# Mutations in a minibinder against a phage terminase small subunit

The target was the P27 family phage terminase small subunit from Eubacteriales.

Target sequence: MIMKKAAWKKKIKNDCVQAGTYAEWCDSIIDTLAAILEKRDAAETQYIQLKSLPIIIHTNKAGAANPTKNPALVMWNDLNTSALAYWRDLGLTPSAFRKLTGDAPKKERISGLAAALKSLES

Starting binder: SEDEVVATLDGRPITRRELREMPAFSSFAEGMSEEELRSMLEQGKLTQAEYEEMRAFVEAYRQ

Here is the predicted structure of the unmutated complex.
Amino acid sequence: MIMKKAAWKKKIKNDCVQAGTYAEWCDSIIDTLAAILEKRDAAETQYIQLKSLPIIIHTNKAGAANPTKNPALVMWNDLNTSALAYWRDLGLTPSAFRKLTGDAPKKERISGLAAALKSLES
Amino acid sequence: SEDEVVATLDGRPITRRELREMPAFSSFAEGMSEEELRSMLEQGKLTQAEYEEMRAFVEAYRQ
């Protein structure tokens, strides 16, 4: 089932609100992640339509058969990597979650998350 | 199994039940299956430790 960009935006924004990290400056990051996920899901659909083969045979104009990387798989992989980076920036991955538990490096991006989480514990 | 510790939070253990009751990970858990995570591990985009941690969180969220 392919989720539309708007549905991804709602889900990601709700995650940020639940984590206590949502602010207006996150909206562009949320929008970009949602667009990536819609495109990633479309690439997966196309990969399935190409029989989920990581290598496909491309016959050129001269009739020669050449094995090539399935471009849908390549795009799917690239978009997954990009999506993960955006989830990390929003604090929505296990490693960002662990940083909230006090093992965090000296980075500024978790201070708002830590404060929000501590207020829930009080 | 619902009382199994699957993460820590601010030095406190988080059970599977607690993780499912904190829907802040909904998009990550629904958007990243084992297939996606394994592929990123095989490409060298995740370390083995990162892969195992993320897989455990996603698995716990779905159970």

All structures and binding outcomes here were predicted by computer, not measured.

## 1. Glu50→Pro

Glu50, in the binder's fourth helix, formed a salt bridge with the target's Arg88. Glu50→Pro — predicted call: worse than the starting design, which remained the reference. Proline made no lasting contact, and the binder moved on the target. Losing the charge pair probably hurt, and proline may also have strained the helix.

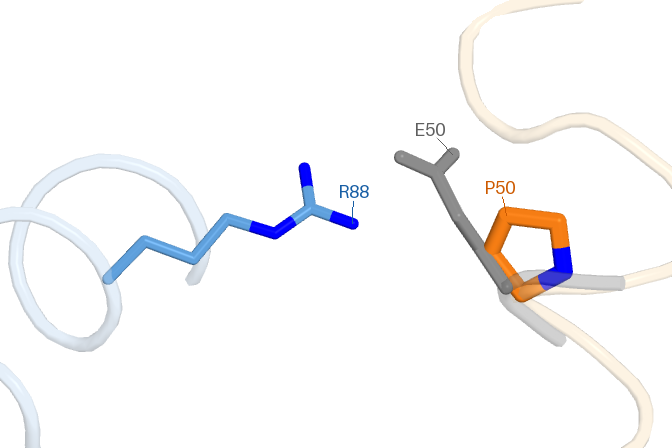
Glu50→Pro beside the target's Arg88, with the old side chain gray, the new one orange and target residues blue. Only one of the repeated predictions is pictured each time, with dashes for its possible hydrogen bonds; the discussion ignores those that don't recur across predictions.

## 2. Lys45→Arg

The binder's loop residue Lys45 only grazed the target's Thr81. By the model's reckoning, the arginine mutant was a stronger binder, and it became the reference. Arg45 lay against Thr81 and hydrogen-bonded to it, probably helped by its broad guanidinium group. The binder's Leu9 backbone and Asp10 also engaged the target's Arg98, so the gain may not have been purely local.

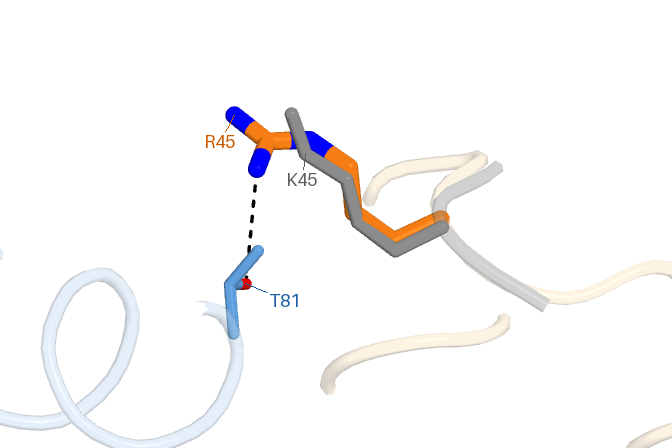
Lys45→Arg beside the target's Thr81.

## 3. Glu50→Gln

The binder's Glu50 still paired with the target's Arg88. Glutamine here appeared to impair predicted binding severely. It scarcely reached Arg88, and the binder lost its contacts from Asp10 to Arg98 and from Pro23 and Ala24 to Gln18. Since glutamine is nearly glutamate's shape, the charge was probably what mattered, though the contacts did not explain why it fared worse than proline.

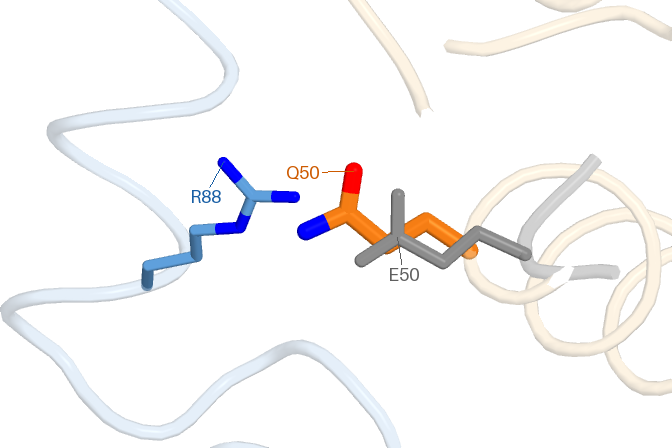
Glu50→Gln beside the target's Arg88.

## 4. Met54→Leu

Met54, in the binder's fourth helix, rested against the target's Leu84. Met54→Leu — predicted call: worse. Leucine kept that contact and added the target's Thr93, but the binder's Leu9 and Asp10 lost their bonds to Arg98. A branched side chain may have fitted less easily than flexible methionine.

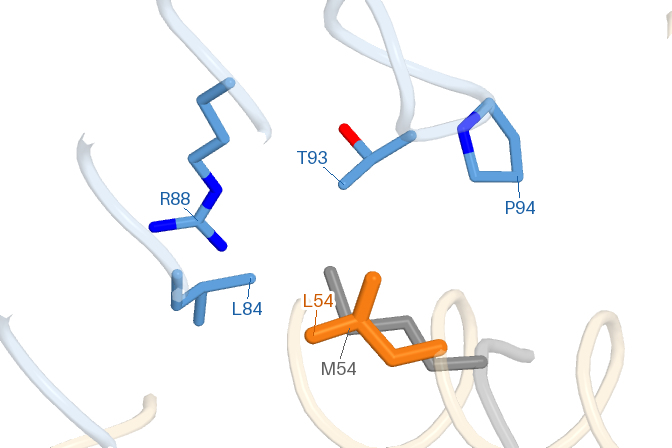
Met54→Leu among the target's Leu84, Arg88, Thr93 and Pro94.

## 5. Gly31→Leu and Phe57→Val

In the binder's second helix, Gly31 made a backbone hydrogen bond to the target's Arg40; in the fourth, Phe57 leaned on the target's Pro94. By the model's reckoning, this mutant was a far weaker binder than the reference. Leu31 touched the target's Trp8, Leu37, Arg40 and Trp87 but lost the hydrogen bond, while Val57 hardly reached Pro94. Either crowding at 31 or a gap at 57 could have been responsible.

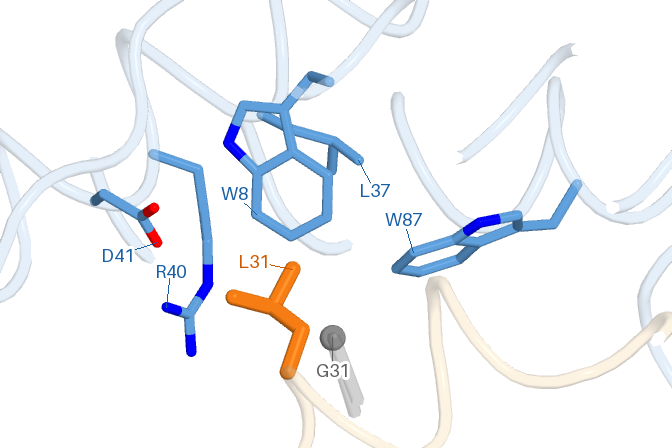
Gly31→Leu among the target's Trp8, Leu37, Arg40, Asp41 and Trp87.

## 6. Ala24→Pro and Phe57→Tyr

The binder's loop residue Ala24 touched the target's Gln18 and Ala19, and Phe57 touched Pro94. Together, the mutations appeared to improve predicted binding, and both entered the reference. Pro24 kept only Gln18, while Tyr57 stayed against Pro94. The binder's Met22, Pro23 and Phe25 gained the target's Pro94, Phe97 and Asp15 respectively, although Leu9 lost contacts. Proline may have stiffened the loop in a useful shape, but neither mutation was tested alone.

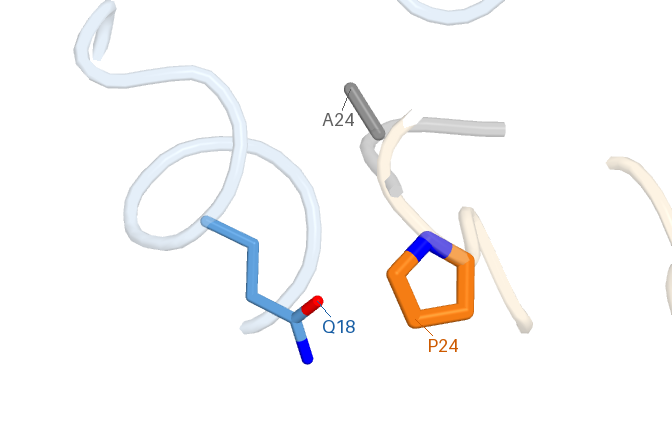
Ala24→Pro beside the target's Gln18, with the old binder overlaid on the new pose.

## 7. Met22→Phe and Gly31→Leu

The binder's loop residue Met22 lay against the target's Pro94, and the Gly31 backbone bonded to Arg40. Met22→Phe with Gly31→Leu — predicted call: far worse. The binder repositioned, Phe22 met the target's Arg109 instead, and Leu31 again traded the hydrogen bond for side-chain contacts. Both Leu31 mutants fared badly, suggesting little room there, though each carried another mutation.

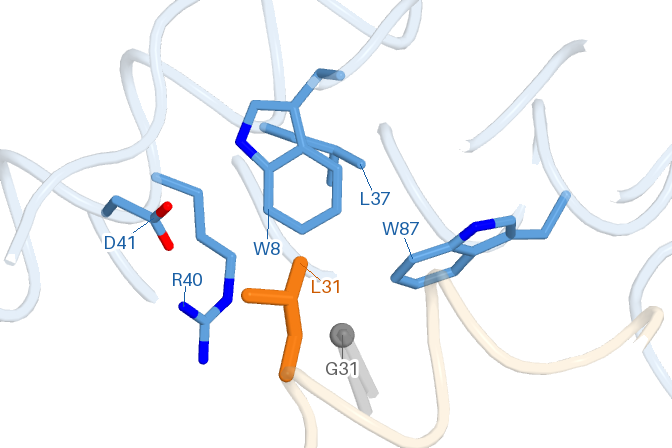
Gly31→Leu with the target's Trp8, Leu37, Arg40, Asp41 and Trp87.

## 8. Ser39→Phe

Ser39, in the binder's third helix, touched the target's Trp76 and hydrogen-bonded to Asn77. By the model's reckoning, the phenylalanine mutant bound more weakly than the reference. The ring contacted the target's Leu73, Trp76 and Asn77, but Asn77 lost its hydrogen bonds to both binder position 39 and Gln43. The added hydrophobic surface apparently did not compensate.

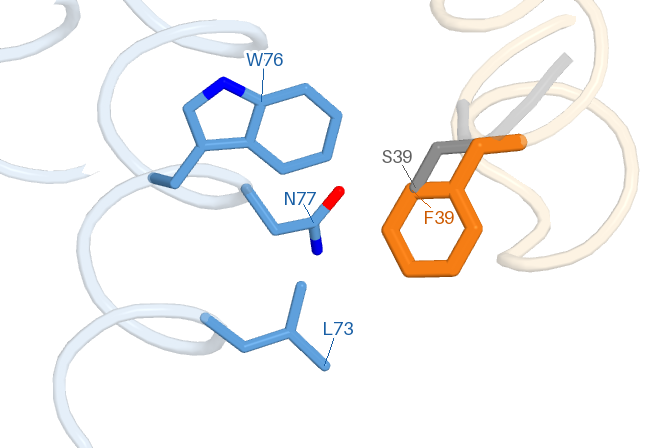
Ser39→Phe against the target's Leu73, Trp76 and Asn77.

## 9. Ser27→Ala and Glu35→Asp

Ser27, in the binder's second helix, nestled against the target's Trp8, Lys11 and Ile12 and hydrogen-bonded to Asp15 and Trp87. Glu35, in the third, touched the target's Trp76 near the like-charged Glu44. The pair appeared to impair predicted binding sharply. Ala27 kept the packing and a backbone bond to Asp15 but lost the side-chain hydrogen bonds, and Asp35 only brushed Trp76. The missing hydroxyl was a plausible cause, though it was not isolated.

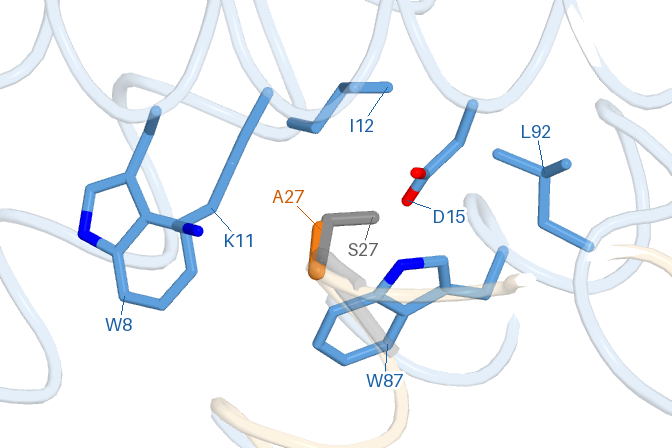
Ser27→Ala among the target's Trp8, Lys11, Ile12, Asp15, Trp87 and Leu92.

## 10. Glu18→Lys

Glu18, in the binder's first helix, formed a salt bridge with the target's Arg98. Glu18→Lys — predicted call: far worse. Lysine found no stable partner. The reversal probably turned attraction into repulsion, in a region where the binder's Arg12 already sat close to Arg98.

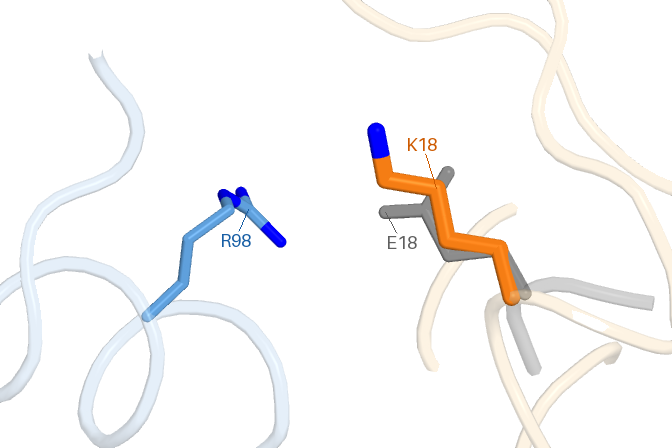
Glu18→Lys near the target's Arg98.

## 11. Gln43→Asn

Gln43, in the binder's third helix, lay against the target's Asn77 and hydrogen-bonded to it. By the model's reckoning, the asparagine mutant was a weaker binder than the reference. Asn43 made only glancing contact, and the binder's Arg45 stopped packing against Thr81. One methylene shorter, the side chain probably could not cover Asn77.

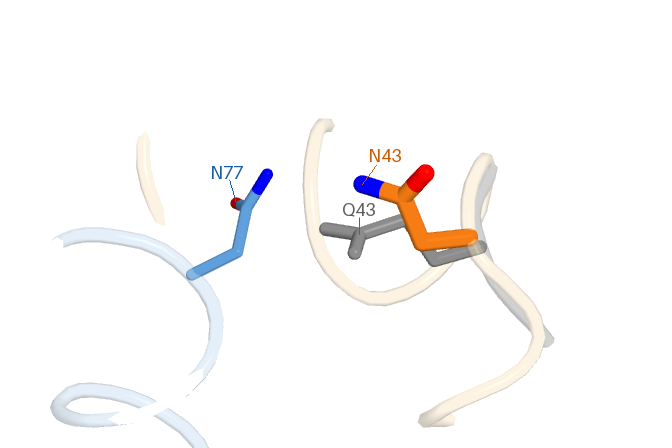
Gln43→Asn beside the target's Asn77.

## 12. Glu30→Arg

Glu30, in the binder's second helix, formed a salt bridge with the target's Lys11. Arginine here appeared to impair predicted binding greatly. It lay along the target's Met3, Trp8 and Lys11, and the binder changed position. Those contacts probably could not replace an opposite charge beside the lysine.

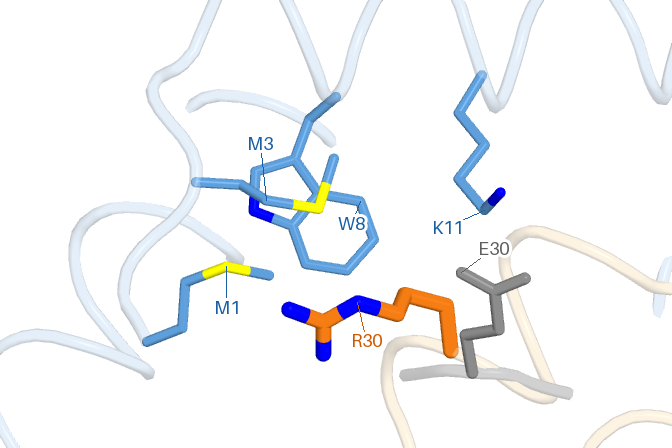
Glu30→Arg with the target's Met1, Met3, Trp8 and Lys11.

## 13. Glu53→Val

Glu53, in the binder's fourth helix, touched the target's Pro94 and formed a salt bridge with Arg98. Glu53→Val — predicted call: far worse. The model could not place this binder reliably, so no new contacts could be read. Losing the acid was a likely cause, perhaps compounded by valine's poor fit in helices.

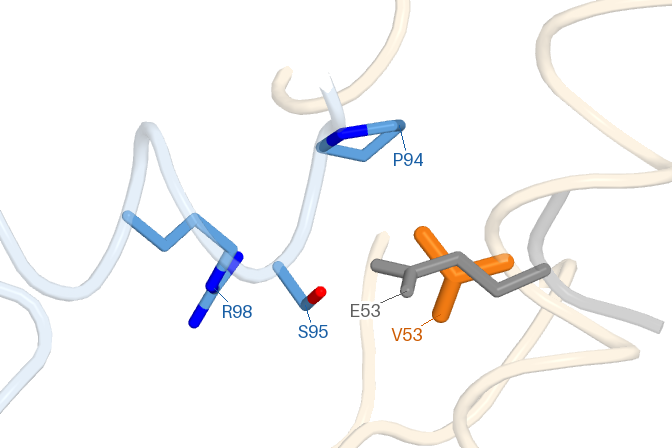
Glu53→Val with the target's Pro94, Ser95 and Arg98.

## 14. Leu9→Trp

Leu9, in the binder's first strand, now only skimmed the target's Ser95 and Arg98. By the model's reckoning, the tryptophan mutant bound less well than the reference. Trp9 pressed against the target's Ser95, Arg98 and Lys99, but the binder's Pro24 lost Gln18, and Phe25 lost Asp15 and Ala19. Bulk at this edge may have unseated the loop.

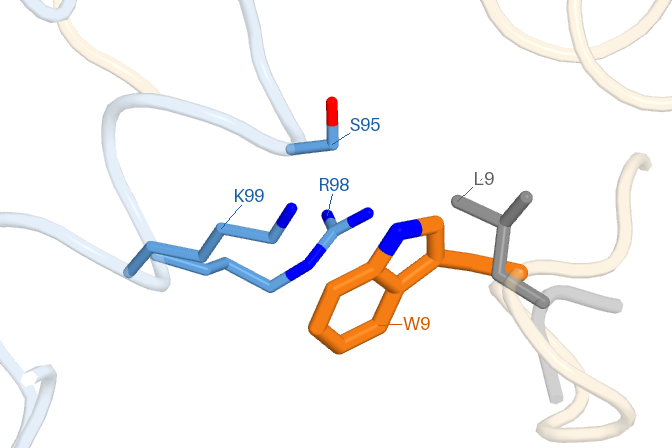
Leu9→Trp against the target's Ser95, Arg98 and Lys99.

## 15. Arg12→Tyr and Glu30→Gln

Arg12, in the binder's second strand, sat near the target's like-charged Arg98, and Glu30 paired with Lys11. The two mutations appeared to impair predicted binding heavily. Tyr12 had no consistent contact, Gln30 held Lys11 through a hydrogen bond and packing, and the binder shifted. Losing the salt bridge would fit the Glu30→Arg result, but Tyr12 may have contributed.

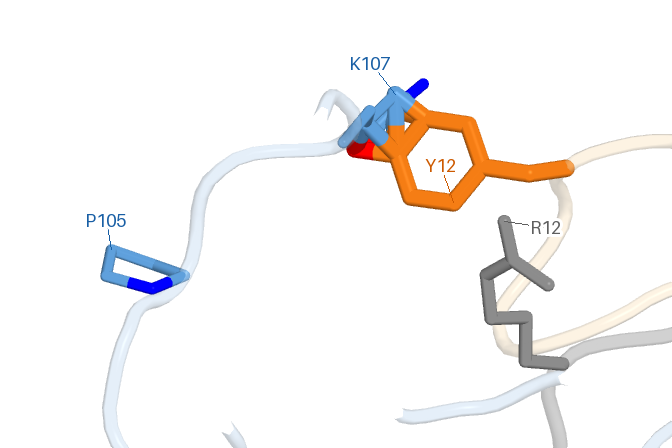
Arg12→Tyr with the target's Pro105 and Lys107, the old binder overlaid on the new pose.

## 16. Gln43→Ile

The binder's Gln43 still touched and hydrogen-bonded to the target's Asn77. Gln43→Ile — predicted call: better, making this mutant the reference. Isoleucine rested on Asn77 without the hydrogen bond. The binder's Met40 exchanged Leu84 for Asn77, Met54 gained Thr93, and Arg45 lost its polar bonds to Asp78 and Thr81. Taken with the asparagine result, this suggested that covering Asn77 mattered more at position 43 than bonding to it.

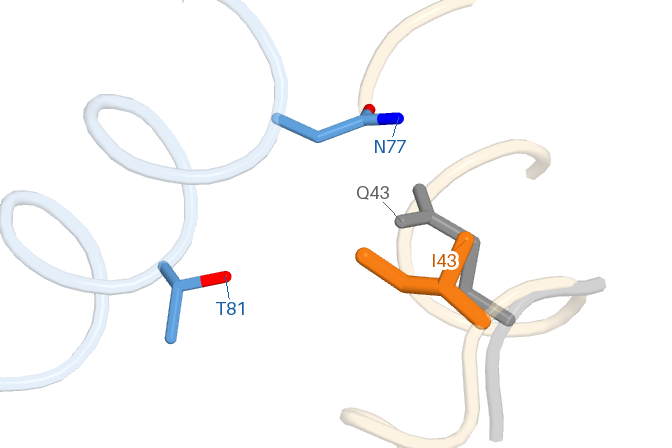
Gln43→Ile beside the target's Asn77 and Thr81.

## 17. Ser39→Val

The binder's Ser39 still touched the target's Trp76 and hydrogen-bonded to Asn77. By the model's reckoning, the valine mutant was a much weaker binder than the reference. Val39 kept only a faint contact with Asn77, and the binder's Glu18 lost its salt bridge to Arg98. Like phenylalanine, valine lacked a hydroxyl, which suggested that this position did need its hydrogen bond.

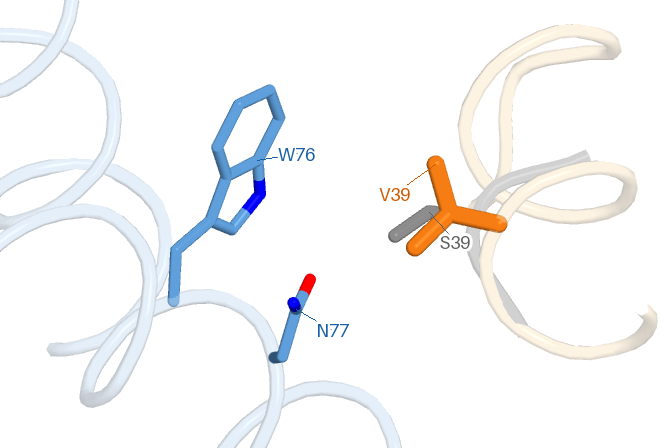
Ser39→Val beside the target's Trp76 and Asn77.

## 18. Phe25→Leu and Glu53→Tyr

The binder's loop residue Phe25 touched the target's Asp15, Ala19, Leu92 and Phe97, while Glu53 touched Pro94 and paired with Arg98. The combination appeared to impair predicted binding severely. Leu25 kept only Leu92, adding the target's Thr93 and Pro94, and Tyr53 lay against Pro94 and Ser95 without the salt bridge. The lost acid echoed Glu53→Val, but the smaller side chain at 25 may also have hurt.

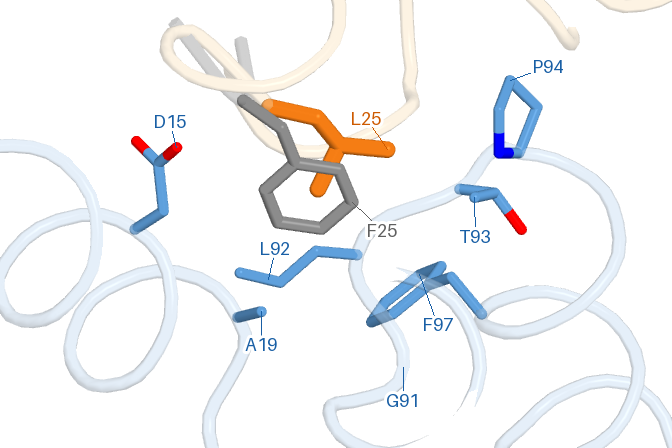
Phe25→Leu among the target's Asp15, Ala19, Gly91, Leu92, Thr93, Pro94 and Phe97.

## The final design

The best design was mutant 16, carrying Ala24→Pro, Gln43→Ile, Lys45→Arg and Phe57→Tyr. It was predicted to bind far better than the starting design, with a confidently modelled interface.

Final binder: SEDEVVATLDGRPITRRELREMPPFSSFAEGMSEEELRSMLEIGRLTQAEYEEMRAYVEAYRQ

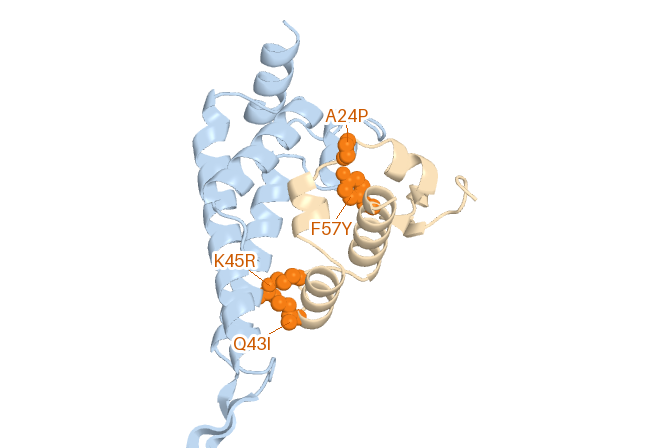
The final complex, with the target pale blue, the binder pale orange and the side chains that differ from the start as orange spheres.

## What the target wanted from a binder

The predictions favored acids facing the target's basic residues: binder Glu18 and Glu53 at Arg98, Glu30 at Lys11, and Glu50 at Arg88. Every mutant that removed one fared worse.

They also favored serine at binder position 39, bonded to the target's Asn77, with isoleucine at 43 covering the same residue and arginine at 45 beside Thr81. Methionine at 54 outperformed leucine against the target's Leu84.

Evidence from paired mutations was less certain. It favored the binder's Ser27 at the target's Asp15 and Trp87, Gly31 at Arg40, Pro24 at Gln18, Phe25 at Leu92 and Phe97, and Tyr57 at Pro94.

The changes to avoid, on these predictions, were neutralizing or reversing those acids, shortening the side chain at 43, and adding bulk at 9, 39 and probably 31, where extra contacts came with weaker predicted binding.